# Tuning a minibinder against a Bacteroidota VOC family protein

The binder covers a stretch of strand and loop on a VOC family protein from Bacteroidota, together with an adjacent helical patch. This surface has a hydrophobic middle bordered by charged side chains, and the 63-residue minibinder lays two helices across it.

Target sequence: MEIKMVLLPIVTDDFENTVVFYKKITGKDVSLSAAHDGYQLNLVDHFVILGAVDGPEALEIPSLVNAIFVVDDLEAFWKILEKASKRIIIPVNRVSTGIRFIVEQKDGKVIEYLQLNDN

Starting binder sequence: MTEEELKEARLDAKEFAGFYKVYKERKKEDDKIARYQLRQVKSLYEANKDNPEFLKTAEEALQ

In silico complex, binder last:
């Protein structure tokens, strides 16, 4: 089991301009676009730009997340973190980008563990 | 029911059970985390309430 990437969630009330900004400072294009839970996201380099689609409540949970750990084997991490975490924020569930869970770790960090869709 | 429909019902049931367990831990009406779980629980139940494979799998997962 391996953490393949660490991504930084960037919650914004100005989705379009924030995406333009991160494209400019990184020199990278949008590599993934998705929507679920009433918000949309664009991945630019290591930054996940998140904006509400269904109203500002949609961003309440994403705003708690300190980082996203992209992993190769979500079930392996879940077996550990289900018991080792301080609390579970969102249990294992399917989202448009793959399968994920969100926990508050004993160090106080809120981490989304995400296994991306294979394509 | 097709094999794909059975698989989907089982996945829905496992997610339902997971959301329900978190909701029970955090059931304060004004807690944003609990509200999220409750919305998922209600959505999955309404989509699957007449599906025996869902009900069986959810019952097993909640034991």
């Amino acid at each position: 089991m391996e953490i393949k990437m660490v991504l930084l969630p960037i919650v914004t009330d100005d989705f379009e301009n924030t995406v333009v900004f991160y494209k400019k400072i990184t020199g990278k294009d949008v590599s993934l676009s998705a929507a679920h839970d009433g918000y949309q996201l664009n991945l630019v380099d290591h930054f996940v730009i998140l904006g509400a689609v269904d109203g500002p409540e949609a961003l309440e949970i994403p705003s708690l997340v300190n980082a996203i750990f992209v992993v190769d084997d979500l079930e392996a991490f879940w077996k550990i973190l289900e018991k080792a975490s301080k609390r579970i924020i969102i249990p294992v569930n399917r989202v448009s980008t793959g399968i994920r869970f969100i926990v508050e770790q004993k160090d106080g960090k809120v981490i989304e563990y995400l296994q991306l869709n294979d394509n | 029911m097709t094999e794909e429909e059975l698989k989907e019902a089982r996945l829905d049931a496992k997610e339902f059970a997971g959301f329900y367990k978190v909701y029970k831990e955090r059931k304060k009406e004004d807690d944003k985390i609990a509200r999220y779980q409750l919305r998922q629980v209600k959505s999955l139940y309404e989509a699957n309430k007449d599906n025996p494979e869902f009900l069986k799998t959810a019952e097993e997962a909640l034991q």

At the outset, binder helix 1 runs from the target's R94 past N93, P91 and I88 to R87. Helix 2 meets the target's I61, L64, I89 and I90, plus the charged D37, E60 and R100. All structures and effects on binding here are computed predictions, with nothing measured. Each round makes one change to the running best.

## Round 1: K32V

The binder's K32, on helix 2, rests against the target's E60. With K32V, predicted binding comes out much stronger than for the starting design, and the change is kept. Valine still touches E60 and also reaches the target's I61. A compact hydrophobic group probably serves this spot better than a flexible lysine, even with an acid next door.

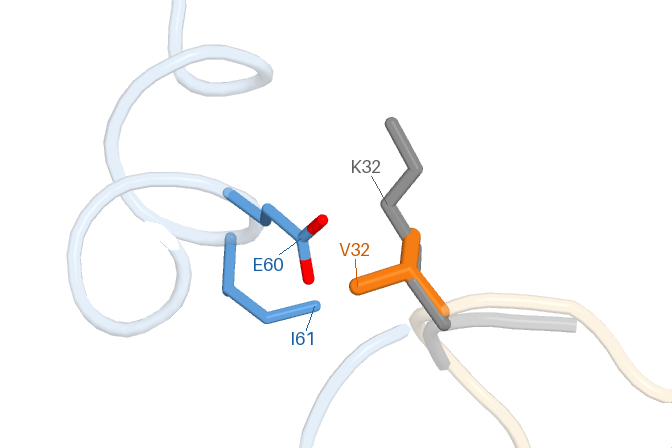
K32V beside target E60 and I61, with the old side chain gray, the new one orange and target residues blue. These views use one predicted model apiece and draw its polar contacts as dashes; only those that persist from model to model count as bonds in the text.

## Round 2: K14R

K14 sits on binder helix 1 and makes no lasting contact with the target. The binder bearing K14R is predicted to engage the target about as tightly as the running best does, so lysine stays. Arginine finds no partner either. A salt bridge appears elsewhere, between binder E29 and target R87, without evident benefit.

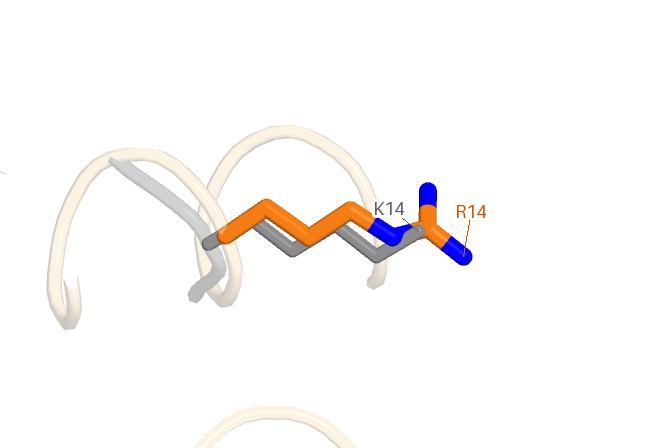
K14R, with no target residue near enough to be drawn.

## Round 3: E15F

On helix 1, E15 lies against the target's N93 and R94, forming both a salt bridge with R94 and a hydrogen bond to its backbone. With E15F, the modelled complex seems far more loosely bound, and the change is dropped. The variant has no reliable placement on the target. Phenylalanine can make neither polar interaction, which is a plausible cause.

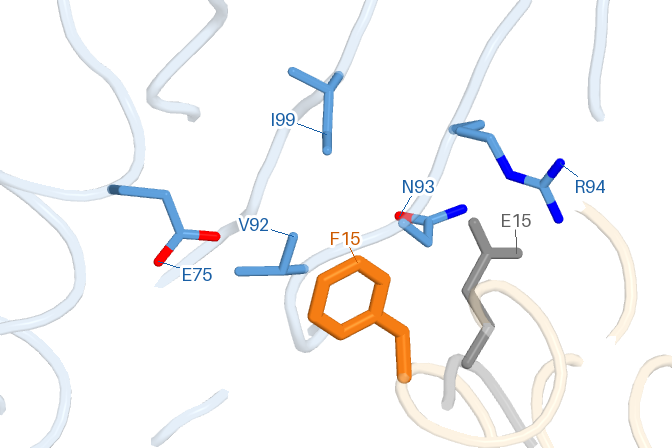
E15F laid onto the earlier design's pose, near target V92, N93 and R94.

## Round 4: V22D

V22, further along helix 1, touches the target's P91. With V22D, computed binding comes out much weaker than for the running best, so valine stays. Aspartate still meets P91, while binder R26 gains a hydrogen bond to the target's I88 backbone and binder R35 a salt bridge with target E60. The cost of pulling a carboxylate out of water onto a nonpolar surface likely outweighs those gains.

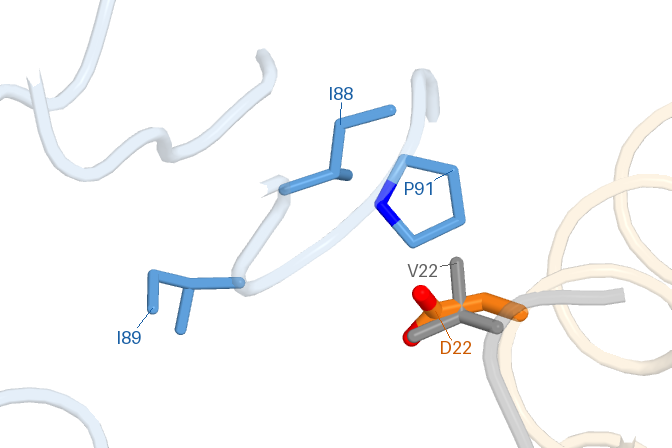
V22D with target I88, I89 and P91.

## Round 5: Q37N

Q37 on helix 2 hydrogen-bonds to the backbone of the target's I89. The binder bearing Q37N is predicted to engage the target more tightly than the running best does, and the change joins K32V. Asparagine makes the same bond, so the contacts alone don't explain the gain. Perhaps the shorter side chain fits the gap more easily.

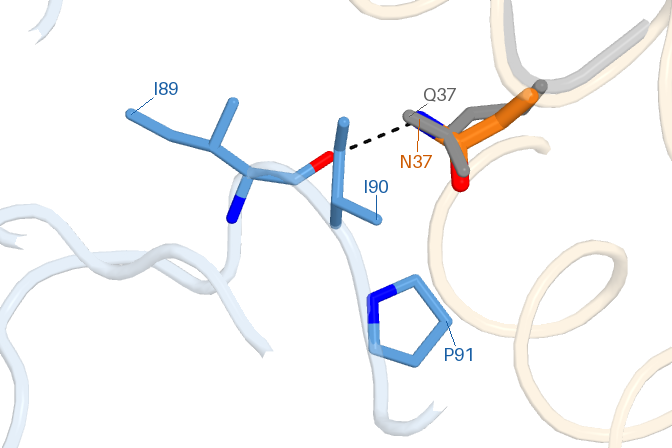
Q37N next to target I89, I90 and P91.

## Round 6: E15F

With N37 now in the binder, E15 still touches the target's N93 and holds R94 by both side chain and backbone. With E15F, the predicted complex again seems far more loosely bound, and glutamate is retained. Once more, no dependable pose emerges. The change on helix 2 apparently cannot make up for losing this polar anchor on helix 1.

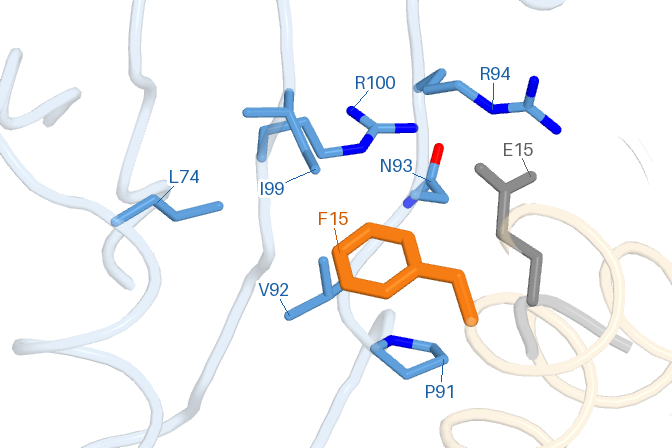
E15F superimposed on the earlier design's pose, with target residues including N93, R94 and R100.

## Round 7: D12W

D12, on helix 1, forms another salt bridge with the target's R94. With D12W, predicted binding comes out about equal to the running best, and the change is not adopted. Tryptophan leans against R94 instead. Aromatic rings often sit well on arginine, so one modest interaction may simply replace another.

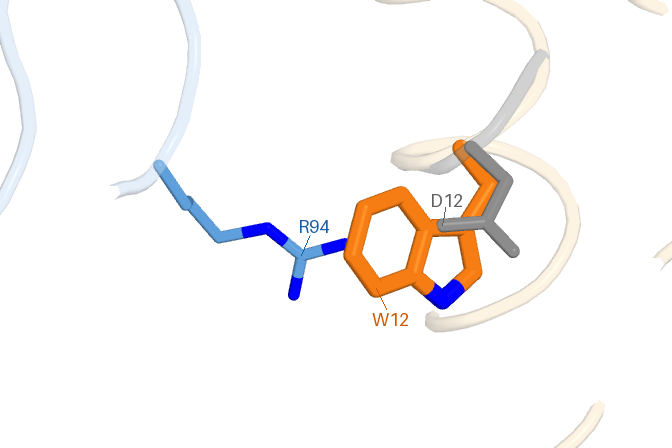
D12W alongside target R94.

## Round 8: F19Y

The ring of F19, on helix 1, lies over the target's P91 and N93. The binder bearing F19Y is expected to engage the target about as tightly as the running best does, so F19 remains. Tyrosine keeps both contacts and adds a hydrogen bond to N93. That bond may only repay what the hydroxyl gives up with water.

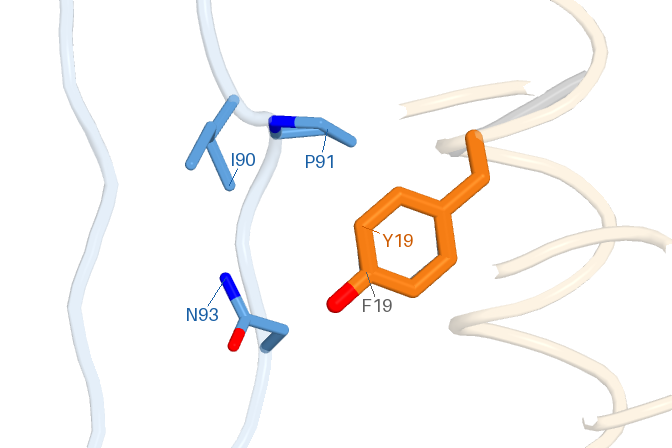
F19Y with target I90, P91 and N93.

## Round 9: N37T

The binder's N37 carries the hydrogen bond to the target's I89 backbone. With N37T, the modelled complex seems just as tightly bound, and asparagine stays. Threonine only grazes target I89 and I90, and binder Y36 loses its hydrogen bond to target R100. Meanwhile, binder F19 reaches I90 and binder E29 pairs with target R87. These shifts may cancel, or a short side chain may matter more here than the backbone bond.

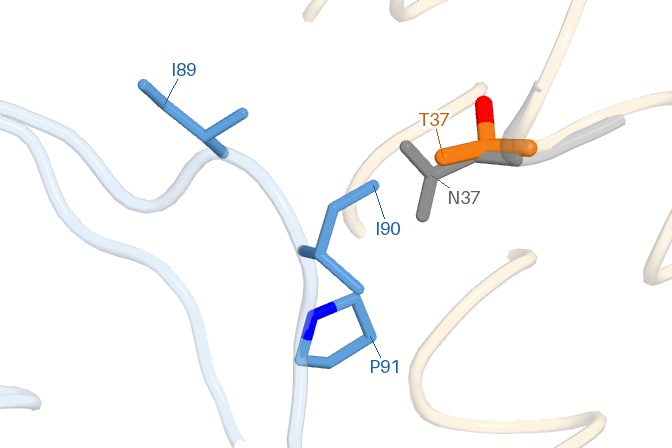
N37T near target I89, I90 and P91.

## Round 10: I33V

I33, on helix 2, sits against the target's L64 and I89. With I33V, computed binding comes out stronger than for the running best, so the change is carried forward with K32V and Q37N. Valine keeps only the I89 contact, and binder E29 gains a salt bridge with target R87. That bridge has appeared before without helping, so a likelier reason is that the smaller side chain lets the helix settle more comfortably.

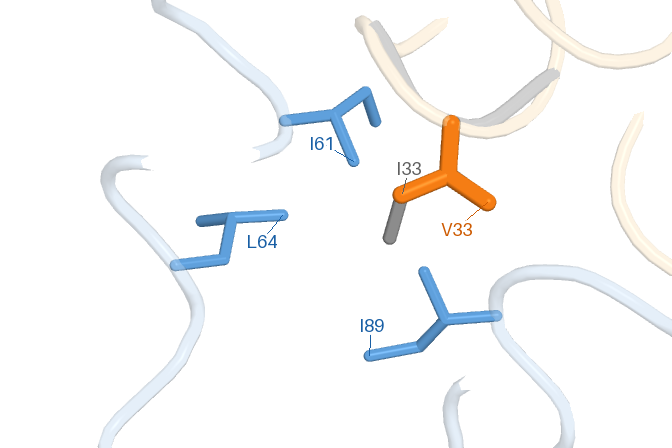
I33V among target I61, L64 and I89.

## Round 11: E25D

E25 on helix 1 only brushes the target's R87. The binder bearing E25D is predicted to hold the target about as tightly as the running best does, and the change is set aside. Aspartate forms a salt bridge with R87, along with a hydrogen bond involving the backbone. Binder E29 already pairs with that arginine, so a second acid may have little to add.

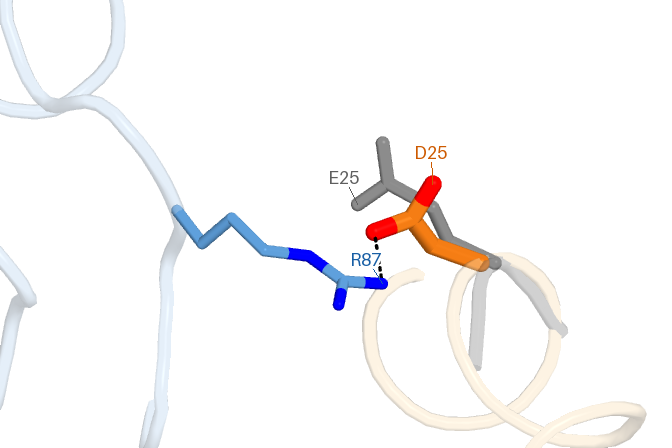
E25D beside target R87.

## Round 12: V33W

The binder's V33 touches just I89 on the target. With V33W, the predicted complex seems more loosely bound, so valine is kept. Tryptophan spreads over the target's I61, L64, I89 and I90, but touching more residues need not mean fitting better. Taken with I33V, this suggests limited room, where bulk props helix 2 out of its preferred position.

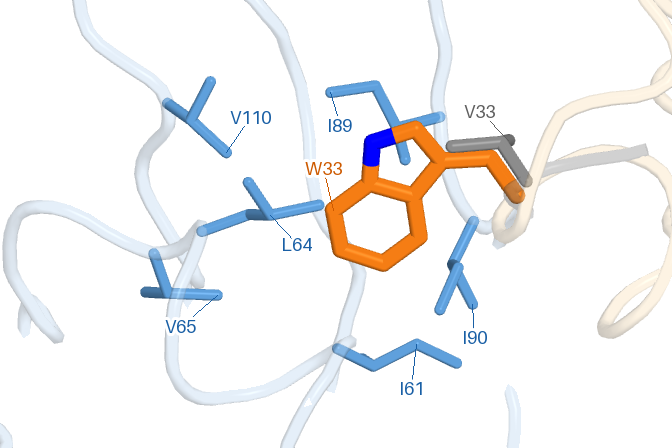
V33W amid target residues including I61, L64, I89 and I90.

## Round 13: Y36W

Y36, on helix 2, nestles against the target's D37, I61 and I90 and hydrogen-bonds to D37 and R100. With Y36W, predicted binding comes out about level with the running best, and tyrosine stays. Tryptophan retains the two isoleucine contacts but neither hydrogen bond. Either the broader ring compensates, or aromatic packing is most of what this position supplies.

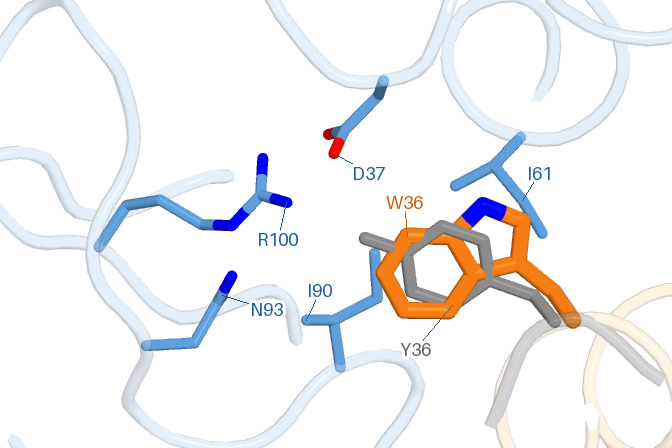
Y36W with target D37, I61, I90, N93 and R100.

## Round 14: E8N

E8, early in helix 1, is salt-bridged to the target's R94. The binder bearing E8N is expected to engage the target about as tightly as the running best does, and the change is not taken up. Asparagine hardly reaches R94. With binder D12 and E15 still available to that arginine, this outer bridge looks dispensable.

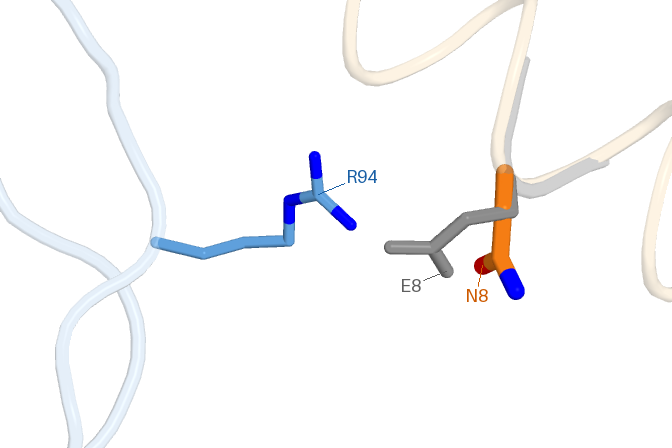
E8N near target R94.

## Round 15: F19I

The binder's F19 spans the target's P91 and N93. With F19I, the modelled complex seems far more loosely bound, and phenylalanine is retained. Isoleucine touches P91 but misses N93, and binder R26 no longer lies against target R87. Since tyrosine is tolerated, the site probably needs the reach and flat face of a ring, beyond simple hydrophobicity.

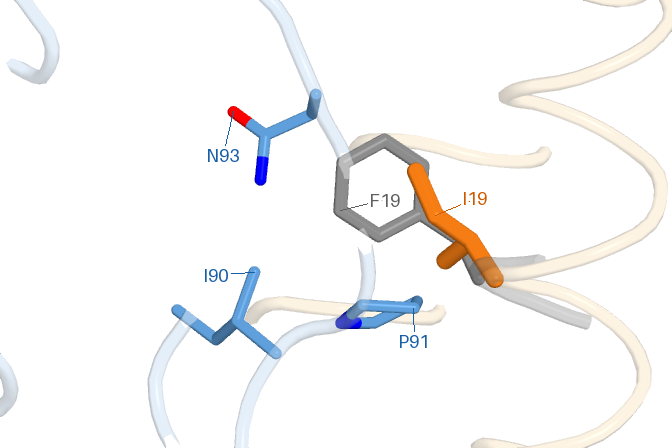
F19I next to target I90, P91 and N93.

## Round 16: Y36L

The binder's Y36 links the target's nonpolar I61 and I90 with its charged D37 and R100. With Y36L, computed binding comes out weaker than for the running best, so the change is dropped. Leucine touches only target E60 and I61. Binder R35 and R39 gain salt bridges with E60 and binder F19 reaches I90, while binder V32 loses E60 and binder E29 loses target R87. Tryptophan also lacks the hydrogen bonds yet holds level, which points to the missing ring against I90 as the likely cost.

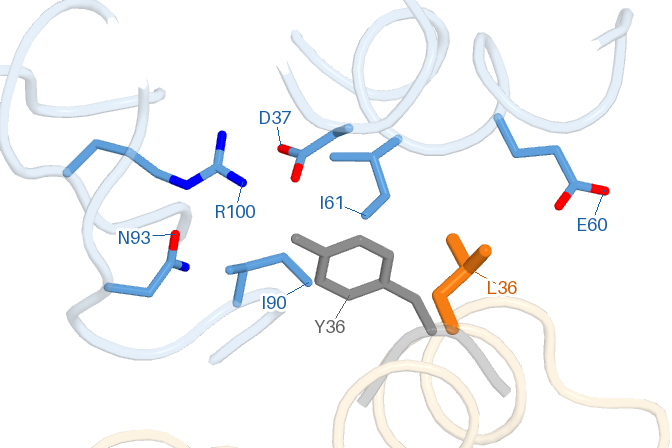
Y36L with target residues including D37, E60, I61, I90 and R100.

## Round 17: V22I

In the running best, V22 contacts the target's I88 and P91. The binder bearing V22I is predicted to engage the target about as tightly, and valine stays. Isoleucine meets the same two residues. Set beside V22D, this suggests that nonpolar character matters here and one extra carbon does not.

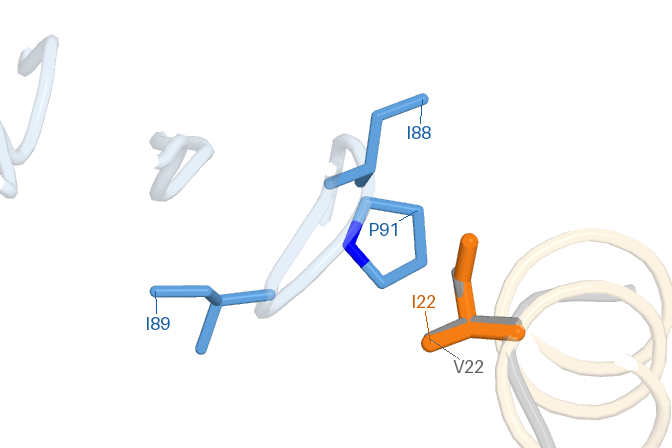
V22I beside target I88, I89 and P91.

## Round 18: F19R

The binder's F19 offers an uncharged aromatic face to the target's P91 and N93. With F19R, the predicted complex seems much more loosely bound, and the change is discarded. Arginine keeps P91, loses N93 and brings its positive charge close to the target's R100. Binder E15 also loses both polar links to target R94, and binder Y36 stops resting on target D37. Repulsion probably compounds the loss of the ring.

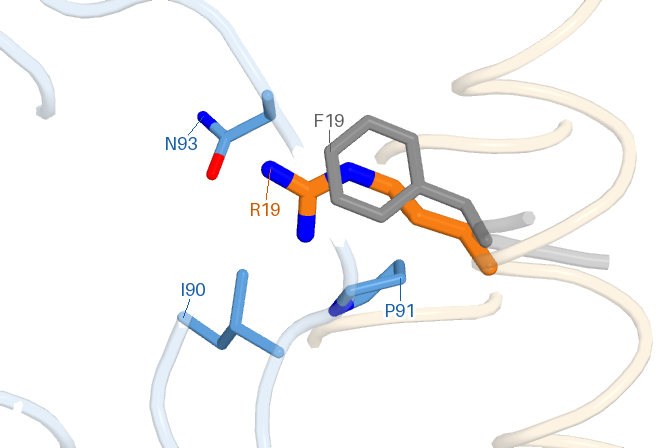
F19R near target I90, P91 and N93.

## Round 19: R26E

R26, on helix 1, lies against the target's like-charged R87 and hydrogen-bonds to its I88 backbone. With R26E, predicted binding comes out about equal to the running best, so arginine remains. The backbone bond goes, and binder E26 and D30 pair with R87 in place of E29. Better charge matching seems to be offset by the contacts given up.

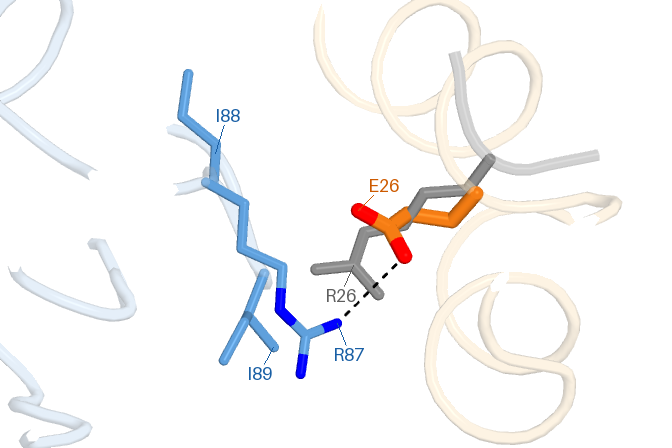
R26E with target R87, I88 and I89.

## The best design and what the target wants

The overall best carries K32V, I33V and Q37N, all on helix 2. It is predicted to bind far more strongly than the starting design, with a confidently modelled interface.

Final binder sequence: MTEEELKEARLDAKEFAGFYKVYKERKKEDDVVARYNLRQVKSLYEANKDNPEFLKTAEEALQ

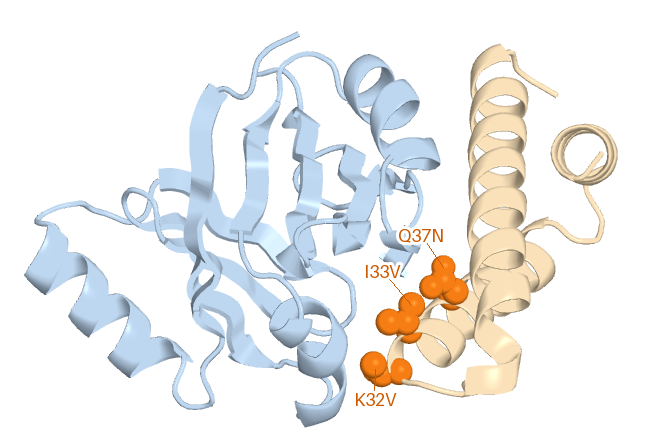
The whole final complex, with the target pale blue, the binder pale orange and the side chains that differ from the start as orange spheres.

On binder helix 1, the predictions favor glutamate at 15 to hold the target's R94, an aromatic ring at 19 across P91 and N93, and valine or isoleucine at 22 against I88 and P91. The largest predicted losses come from phenylalanine at 15, isoleucine or arginine at 19, and aspartate at 22, so those are the first things to avoid.

On helix 2, they favor compact side chains around one aromatic. That means valine at 32 against the target's E60 and I61, valine at 33 on I89, asparagine or threonine at 37 beside I89, and tyrosine or tryptophan at 36 over I61 and I90. Bulk at 33 or leucine at 36 weakens predicted binding.

Single changes at binder positions 8, 12, 14, 25 and 26 make little predicted difference, even when salt bridges come or go. Apart from the E15 anchor, the predictions reward a good fit over the hydrophobic middle more than extra charge pairs around its edge.